Nanobody substitutions at the interface with a HigA antidote protein

Target, a bacterial addiction module antidote protein of the HigA family: MYSLKRKPTHPGEILKKDFLEPLELTQTALAKELNTTFRTINELMNEKRNISPEMAIKLSRYFGTTVELWLNLQNQYDIHKINAKKSKTLERIKPYCKTHGKAA

Starting nanobody, numbered sequentially along the chain: QVQLQESGGGLVQPGGSLRLSCAASGFTGVFFYESWVRQAPGEGREWVSSILYRSGATLYADSVKGRFTIARDNVKNTLYLLMDSLKSDDTAVYYCAKTGFSLGSYRLEEYWGQGTQVTVSS

The two are predicted to dock like this:
């Protein structure tokens, strides 16, 4: 059995459900207002594209949110994806220990 | 006219639990998210948690992850913050906030309650 939430919500789903649908705003209209392409918005909505810092700024300016809202949503999604892969390289990284006296 | 009222604060020992509530009235329009923000004596405001209004997605500050849970009761139009494993550093006035476009507004607006005191002390 797994947690109550199998994966974090992709920022594109948040944009669709919490912003576009309640405001009755189309993907085409949003692309125009953000000075980007329909393909970019559509790929974001279909979870095929991540929110870049530039897109986070555009969304924050247009909707009046903080930039951090979008960046935190994207980070949460990305961290989950990375952790779900259980990379051995990442698991081998040891916490820093300054008591070893190596900072000379 | 939008009004937010926090409740559920109080004095609690370290390791204890509290549930904060935020009742909202007068909300009309399109709202995006609700948040808890706290302010300790002599310090600036610190964002604690948010929940997206329609999707229900949640976000937490690193300082409270795993200890606090934000939840919303859509039937009662009430926001909750369930706080477990409380520490002295959690002592603060806790505010709820609601963000969105109210009816008759063309700009994003942020509505705040008056706050409820949480004190964690032995």
């Amino acid at each position: 059995m797994y947690s109550l939430k199998r994966k974090p919500t992709h920022p594109g789903e948040i944009l669709k459900k919490d912003f576009l649908e309640p405001l009755e705003l189309t993907q085409t209209a949003l692309a125009k207002e953000l000075n980007t392409t329909f393909r970019t918005i559509n790929e974001l909505m279909n979870e095929k594209r991540n929110i870049s810092p530039e897109m986070a700024i555009k969304l924050s300016r247009y909707f009046g949110t903080t930039v951090e809202l979008w960046l935190n949503l994207q980070n949460q999604y990305d961290i989950h994806k990375i952790n779900a892969k259980k990379s051995k390289t990442l698991e081998r990284i040891k916490p820093y220990c300054k008591t070893h006296g190596k900072a000379a | 006219q939008v009004q937010l009222q926090e409740s559920g604060g109080g004095l609690v020992q370290p390791g204890g639990s509290l549930r904060l509530s935020c009742a909202a009235s007068g909300f009309t329009g399109v709202f995006f998210y609700e948040s808890w923000v706290r302010q300790a004596p002599g310090e600036g405001r610190e964002w604690v948690s948010s929940i997206l209004y329609r999707s229900g997605a949640t976000l937490y500050a690193d300082s409270v992850k795993g200890r606090f849970t934000i939840a919303r009761d859509n039937v009662k139009n009430t926001l909750y913050l369930l706080m477990d494993s409380l520490k002295s550093d959690d002592t603060a006035v806790y505010y709820c906030a609601k963000t969105g476009f109210s009816l008759g507004s063309y700009r994003l607006e942020e509505y705040w309650g008056q706050g409820t005191q949480v004190t964690v002390s032995s």

All structures and changes in binding were computed predictions, and none was measured in the lab.

1. The first candidate carried L59→Y, and the predicted verdict was destabilizing for binding. In the starting design, which served as the parent, L59 of the binder's CDR2 lay against target residues N72 and L73 on a helix. Tyrosine replaced a branched aliphatic side chain with a longer, rigid ring bearing a hydroxyl. The candidate could not be placed confidently on the target, so a poor fit of that ring was only an inference.

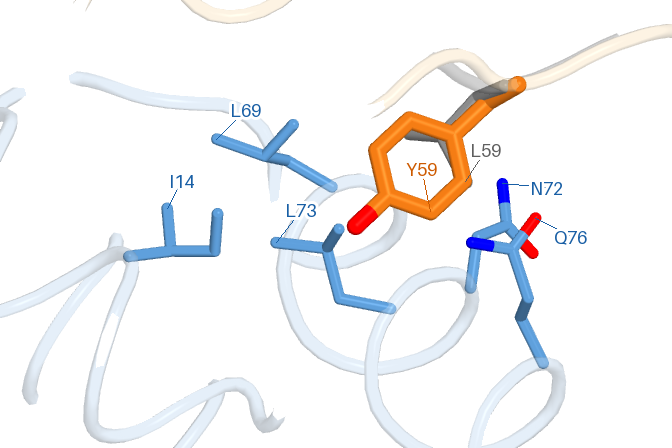
L59→Y laid onto the parent's pose, with the old side chain gray, the new one orange, and target I14, L69, N72, L73 and Q76 blue. Only one of the repeated predictions is pictured each time, with dashes for its possible hydrogen bonds; the text counts only contacts that most of the models share.

2. Following Y33→H + R54→Y, the complex showed impaired predicted binding. In the parent, Y33 of CDR1 only grazed target T65 and L69. R54 of CDR2 was much more involved: it lay against target K17, D18 and P22, hydrogen-bonded to the K17 backbone, bonded to D18 through its own backbone, and formed a salt bridge with E21. The candidate had no reliable pose, and the loss could not be assigned to either substitution.

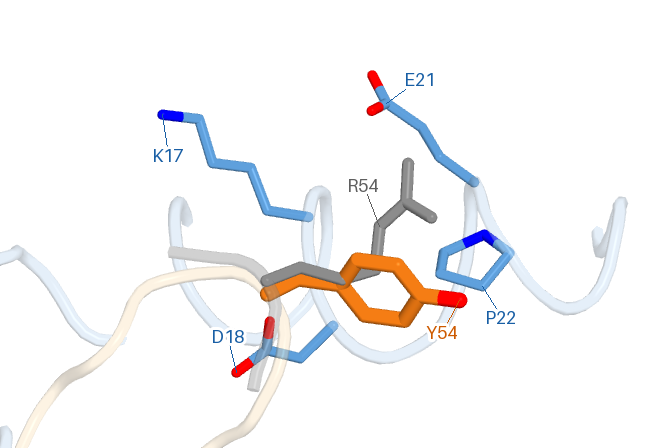
R54→Y beside target K17, D18, E21 and P22.

3. When the binder carried S55→G, its predicted affinity fell. S55 in CDR2 had hydrogen-bonded to target D18 through both its backbone and its side chain, a common way for serine to hold a carboxylate. Glycine lacks the hydroxyl and makes a loop more flexible. Either effect could have explained the loss, although the new contacts were too uncertain to read.

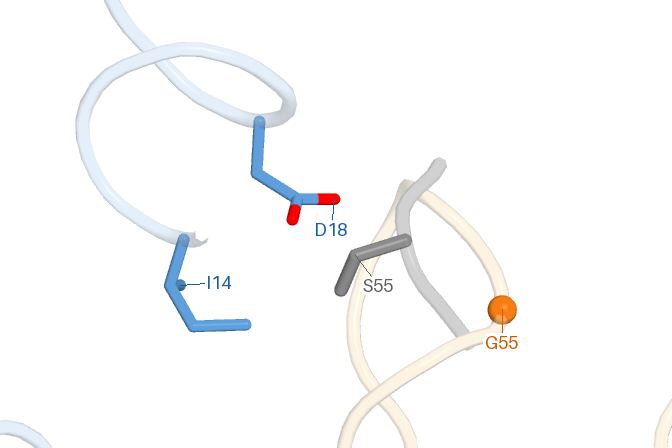
S55→G laid onto the parent's pose, with target I14 and D18.

4. V30→L + R54→M was tried, and modelled binding dropped. V30 in CDR1 had rested on target P22, which binder R54 also touched. Leucine added bulk, while methionine kept a long, flexible chain without arginine's charge or hydrogen-bond donors. Both of these neighbours of the proline changed at once, and no dependable structure emerged to separate their effects.

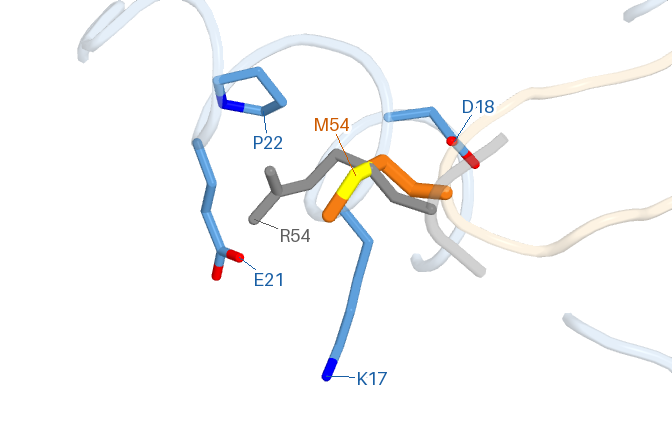
R54→M with target K17, D18, E21 and P22.

5. For R54→K + L59→W, the predicted verdict was destabilizing. Lysine preserved the positive charge that had paired with target E21, while tryptophan put a large double ring where leucine had met target N72 and L73. The binding mode was unresolved. Crowding at binder position 59 would have agreed with candidate 1, but a cost from lysine could not be excluded.

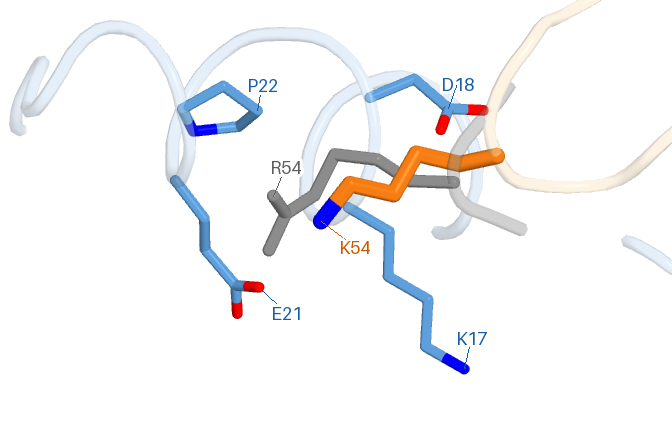
R54→K near target K17, D18, E21 and P22.

6. Following F32→Y + Y33→A, computed binding was impaired. F32 in CDR1 had sat against target F19 and L23, both hydrophobic. An added hydroxyl may have been costly to bury there, and alanine removed the ring that had brushed target T65 and L69. Without a trustworthy pose, neither explanation could be preferred.

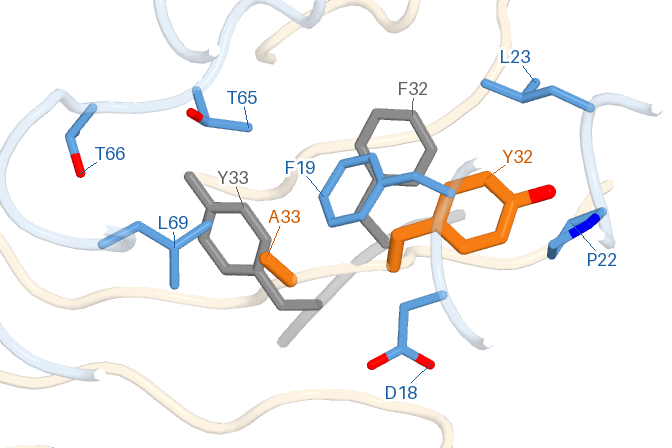
F32→Y + Y33→A with target residues including F19, L23, T65 and L69.

7. With R54→N + A57→K in the binder, expected affinity fell. Asparagine shortened and neutralized the side chain that had stretched along target K17, D18 and P22. Lysine put a long, charged chain where the small methyl group of A57, also in CDR2, had touched target I14. A charge beside that hydrophobic residue was plausibly unfavorable, but the candidate's placement was too doubtful to show it.

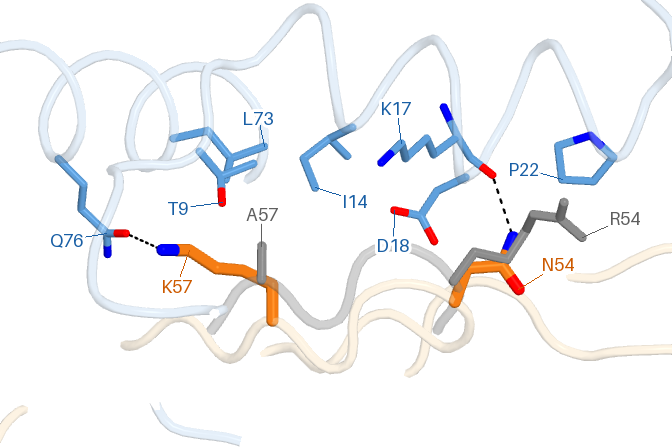
R54→N + A57→K with target residues including I14, K17, D18 and P22.

8. R54→A + L59→F was tried, and predicted binding dropped. Alanine removed most of the side chain that had reached target K17, E21 and P22, and phenylalanine replaced the leucine beside target N72 and L73. No convincing complex was obtained. Tyrosine, tryptophan and phenylalanine at binder position 59 had each now appeared in a poorer candidate, though only tyrosine had been tested alone.

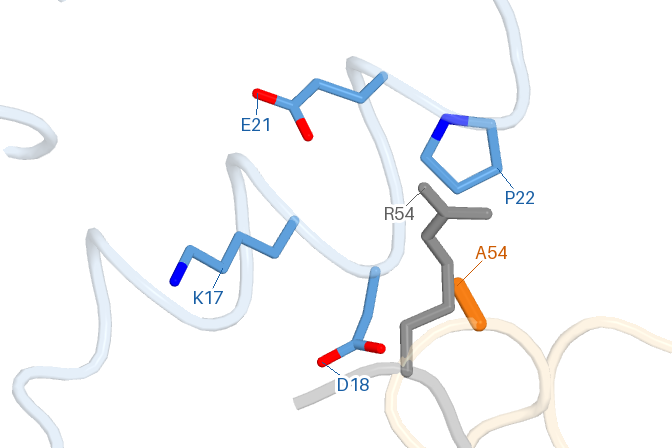
R54→A beside target K17, D18, E21 and P22.

9. The substitution was F32→H, and the computed verdict was destabilizing for binding. Histidine kept a flat ring at the position facing target F19 and L23, but made it smaller and more polar. Although the pose was uncertain, this single substitution suggested that the patch favored a nonpolar partner and that a ring alone was not enough.

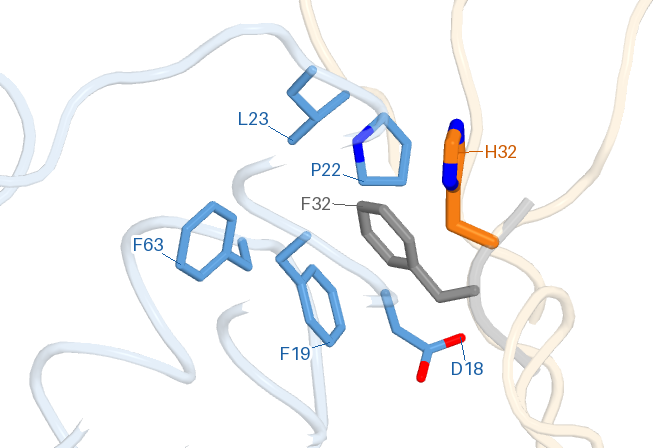
F32→H among target D18, F19, P22, L23 and F63.

10. Following L108→I, the complex showed improved predicted binding. L108 in CDR3 had touched target G64, whereas isoleucine lay against target F63. Elsewhere, binder L59 gained a contact with target Q76. Isoleucine is the same size as leucine but branches closer to the backbone, so the benefit probably came from shape and a small adjustment in how the binder sat. This candidate became the parent.

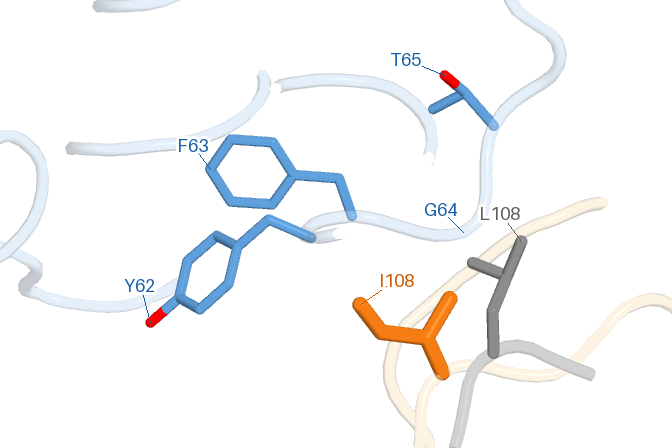
L108→I with target Y62, F63, G64 and T65.

11. When the new parent was given V30→T + R54→T, its predicted affinity fell sharply. Threonine resembles valine in shape, but brought a hydroxyl to the position that had met target P22. At binder position 54, it put a short, branched residue in place of the arginine lying along target K17, D18 and P22. Poorer packing around the proline was possible, but there was no credible pose to examine.

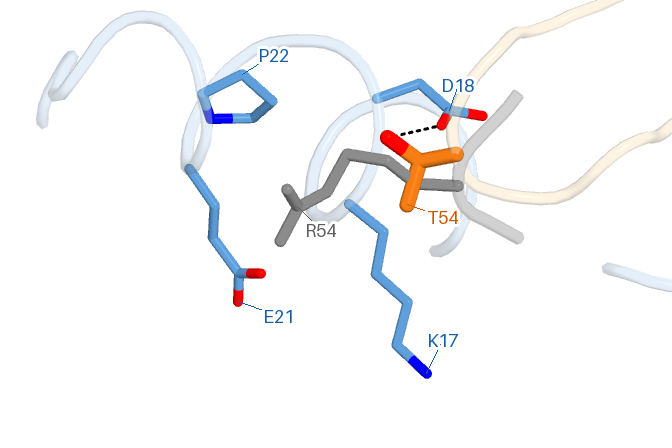
R54→T near target K17, D18, E21 and P22.

12. S55→F + I108→V was tried, and modelled binding dropped steeply. Phenylalanine removed the hydroxyl that had bonded to target D18, and valine shortened the side chain that had reached target F63. The candidate could not be positioned reliably. Weakening CDR2 and CDR3 contacts together might have accounted for the size of the loss.

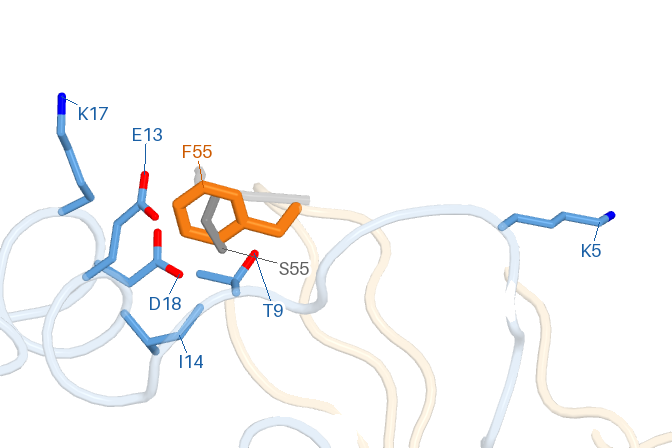
S55→F with target K5, T9, E13, I14, K17 and D18.

13. For F32→L + L52→F, the predicted verdict was stabilizing for binding. L52 in CDR2 had contacted target I14 and D18. Phenylalanine kept both and extended to target F19, L69 and L73, spanning hydrophobic residues from separate helices. The smaller L32 still met target F19 but gave up L23. Binder R54 lost its packing against target D18, its hydrogen bond to the K17 backbone and its salt bridge with E21. Broader burial of F52 plausibly outweighed these losses, although neither substitution was tested alone. Both were carried forward in the new parent.

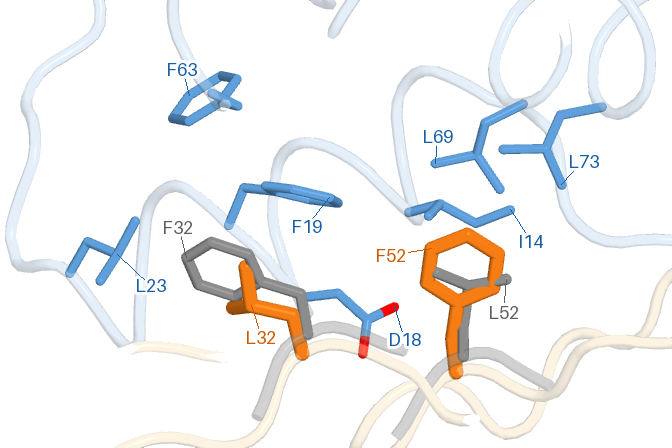
F32→L + L52→F among target I14, D18, F19, L23, F63, L69 and L73.

14. Following F52→L + S55→T, computed binding was severely impaired. Returning to leucine removed the ring that had reached target F19, L69 and L73, this time with leucine also at binder position 32. Threonine retained a hydroxyl but added a methyl group where serine had bonded to target D18. Lost hydrophobic contact and disturbed hydrogen bonding were both reasonable explanations, and the pose was too uncertain to decide between them.

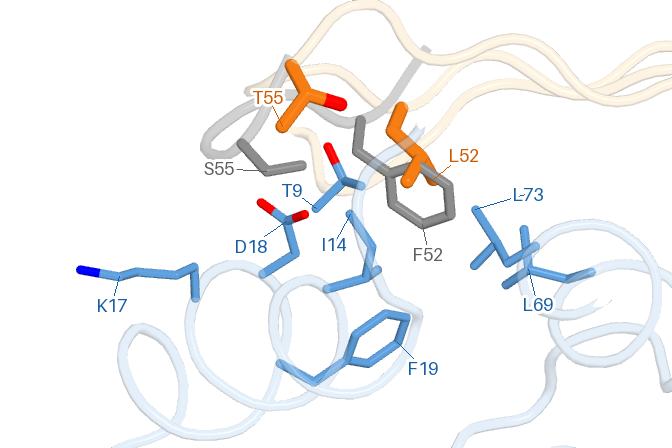
F52→L + S55→T with target residues including I14, D18, F19, L69 and L73.

15. When the binder carried L32→I + S55→F, its expected affinity fell. I32 kept the contact with target F19 and added D18. F55 lay against target T9, E13 and K17, but the backbone and side-chain hydrogen bonds from serine to D18 were gone. Binder R54 regained packing against target D18, while binder A57 lost touch with target I14. The new contacts apparently did not repay what was lost, a reading consistent with candidate 3, though isoleucine may also have contributed.

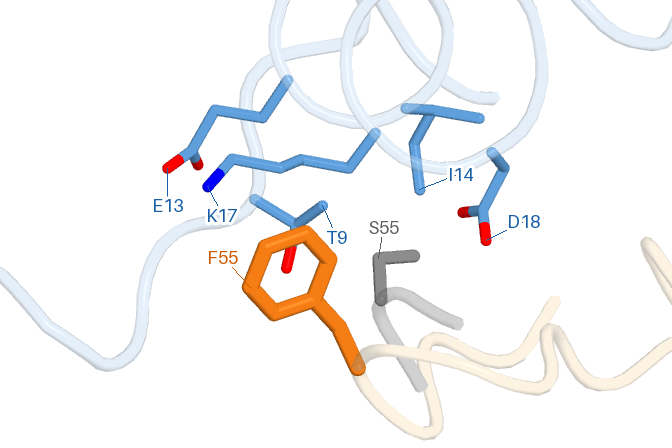
S55→F beside target K5, T9, E13, I14, K17 and D18.

16. V30→G + I108→W was tried, and predicted binding dropped by a wide margin. Valine had rested on target P22, whereas glycine made no lasting contact with the target. Tryptophan met target F63 as isoleucine had, finding no further partner despite its size. Binder R54 recovered its hydrogen bond to the backbone of target K17. The loss may have reflected a looser CDR1, excess bulk in CDR3, or both.

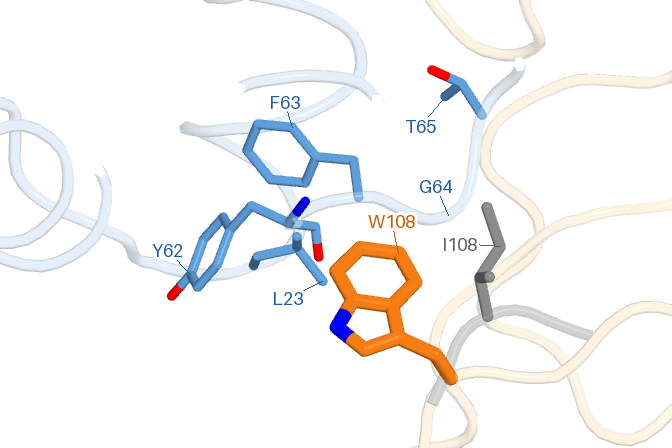
I108→W with target L23, Y62, F63, G64 and T65.

17. The substitution was R54→H, and the predicted verdict was roughly neutral for binding. In this parent, arginine lay against target K17 and P22, while histidine lay against D18 and P22. Both made the backbone hydrogen bond to target D18. Arginine's charge and length therefore seemed dispensable in this background, where the salt bridge to target E21 was already absent. The parent was retained, with R54.

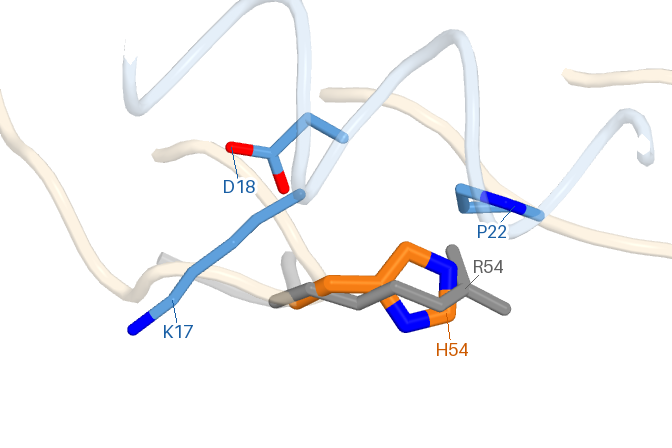
R54→H beside target K17, D18 and P22.

18. Following F101→Y + I108→L, the complex showed improved modelled binding. F101 in CDR3 had touched target L23, and tyrosine kept that contact while adding a hydrogen bond to the backbone of target F63. Binder position 108 shifted from target F63 to the loop residues G64 and T65, and binder V30 gained target L23. The new hydrogen bond was an attractive explanation, since leucine had fared worse than isoleucine in candidate 10's comparison. However, the background had changed and tyrosine was not tested alone. Both substitutions passed into the new parent.

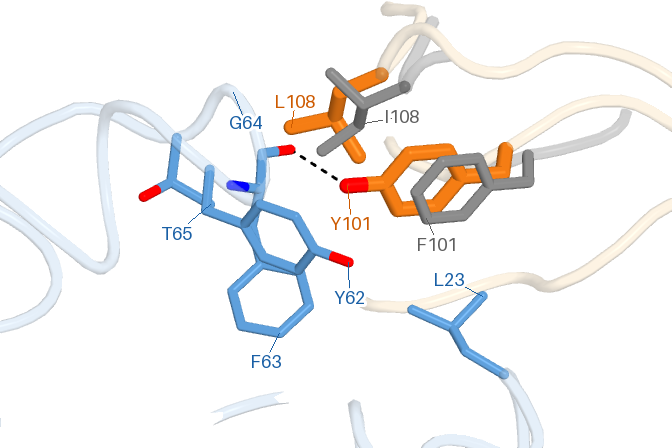
F101→Y + I108→L with target L23, Y62, F63, G64 and T65.

19. With Y53→H + A57→H in the binder, predicted affinity fell. Position 53 in CDR2 only brushed target D18 with either side chain. H57 kept alanine's contact with target I14, reached T9 and hydrogen-bonded to Q76. Binder R54 regained the salt bridge with target E21, and binder L108 touched target F63, but binder V30 lost both target P22 and L23. The gains may have come at the expense of CDR1 packing, though the contacts did not clearly explain the result. Neither substitution was kept.

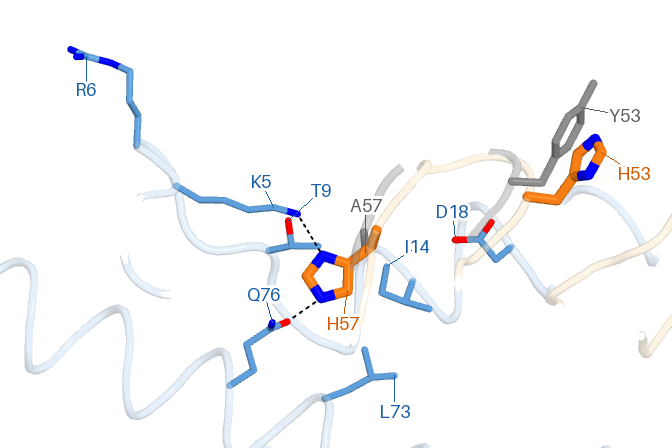
Y53→H + A57→H with target residues including T9, I14, D18 and Q76.

The best design overall was candidate 18, which differed from the start by F32→L + L52→F + F101→Y, position 108 having returned to leucine. Its predicted binding was far better than that of the starting design, and its interface was modelled with moderate confidence.

Its sequence: QVQLQESGGGLVQPGGSLRLSCAASGFTGVFLYESWVRQAPGEGREWVSSIFYRSGATLYADSVKGRFTIARDNVKNTLYLLMDSLKSDDTAVYYCAKTGYSLGSYRLEEYWGQGTQVTVSS

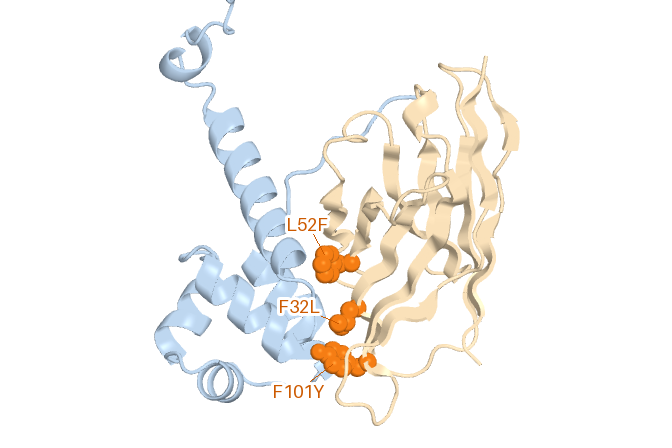
The whole final complex, with the target pale blue, the binder pale orange and the side chains that differ from the start as orange spheres.

Taken together, the predictions favored a binder that covered the target's hydrophobic helical surface while hydrogen-bonding to target D18. CDR2 carried much of this interface. In the best design, the ring of binder F52 spanned target I14, F19, L69 and L73, while binder S55 and the backbone of R54 held target D18. Every candidate that replaced the small, hydroxyl-bearing S55 fared worse. Position 54 accepted histidine, and its other replacements occurred only in losing pairs. A small A57 against target I14, an aliphatic L59 against target N72, L73 and Q76, and a backbone hydrogen bond from binder T58 to target Q76 completed this region.

On the other loops, the predictions favored moderately sized nonpolar side chains: V30 against target P22 and L23, L32 against target F19 when accompanied by F52, and leucine or isoleucine at 108 near target F63 to T65. Binder Y33 lay against target L69, and binder Y101 combined packing on target L23 with a hydrogen bond to the target backbone. Single substitutions argued against histidine at binder position 32, glycine at 55 and tyrosine at 59. Paired substitutions argued, less directly, against other rings at 59, large residues at 55 or 57, glycine at 30 and tryptophan at 108. Added contacts did not improve predicted binding in candidates that gave up the S55 hydrogen bonds or the V30 packing.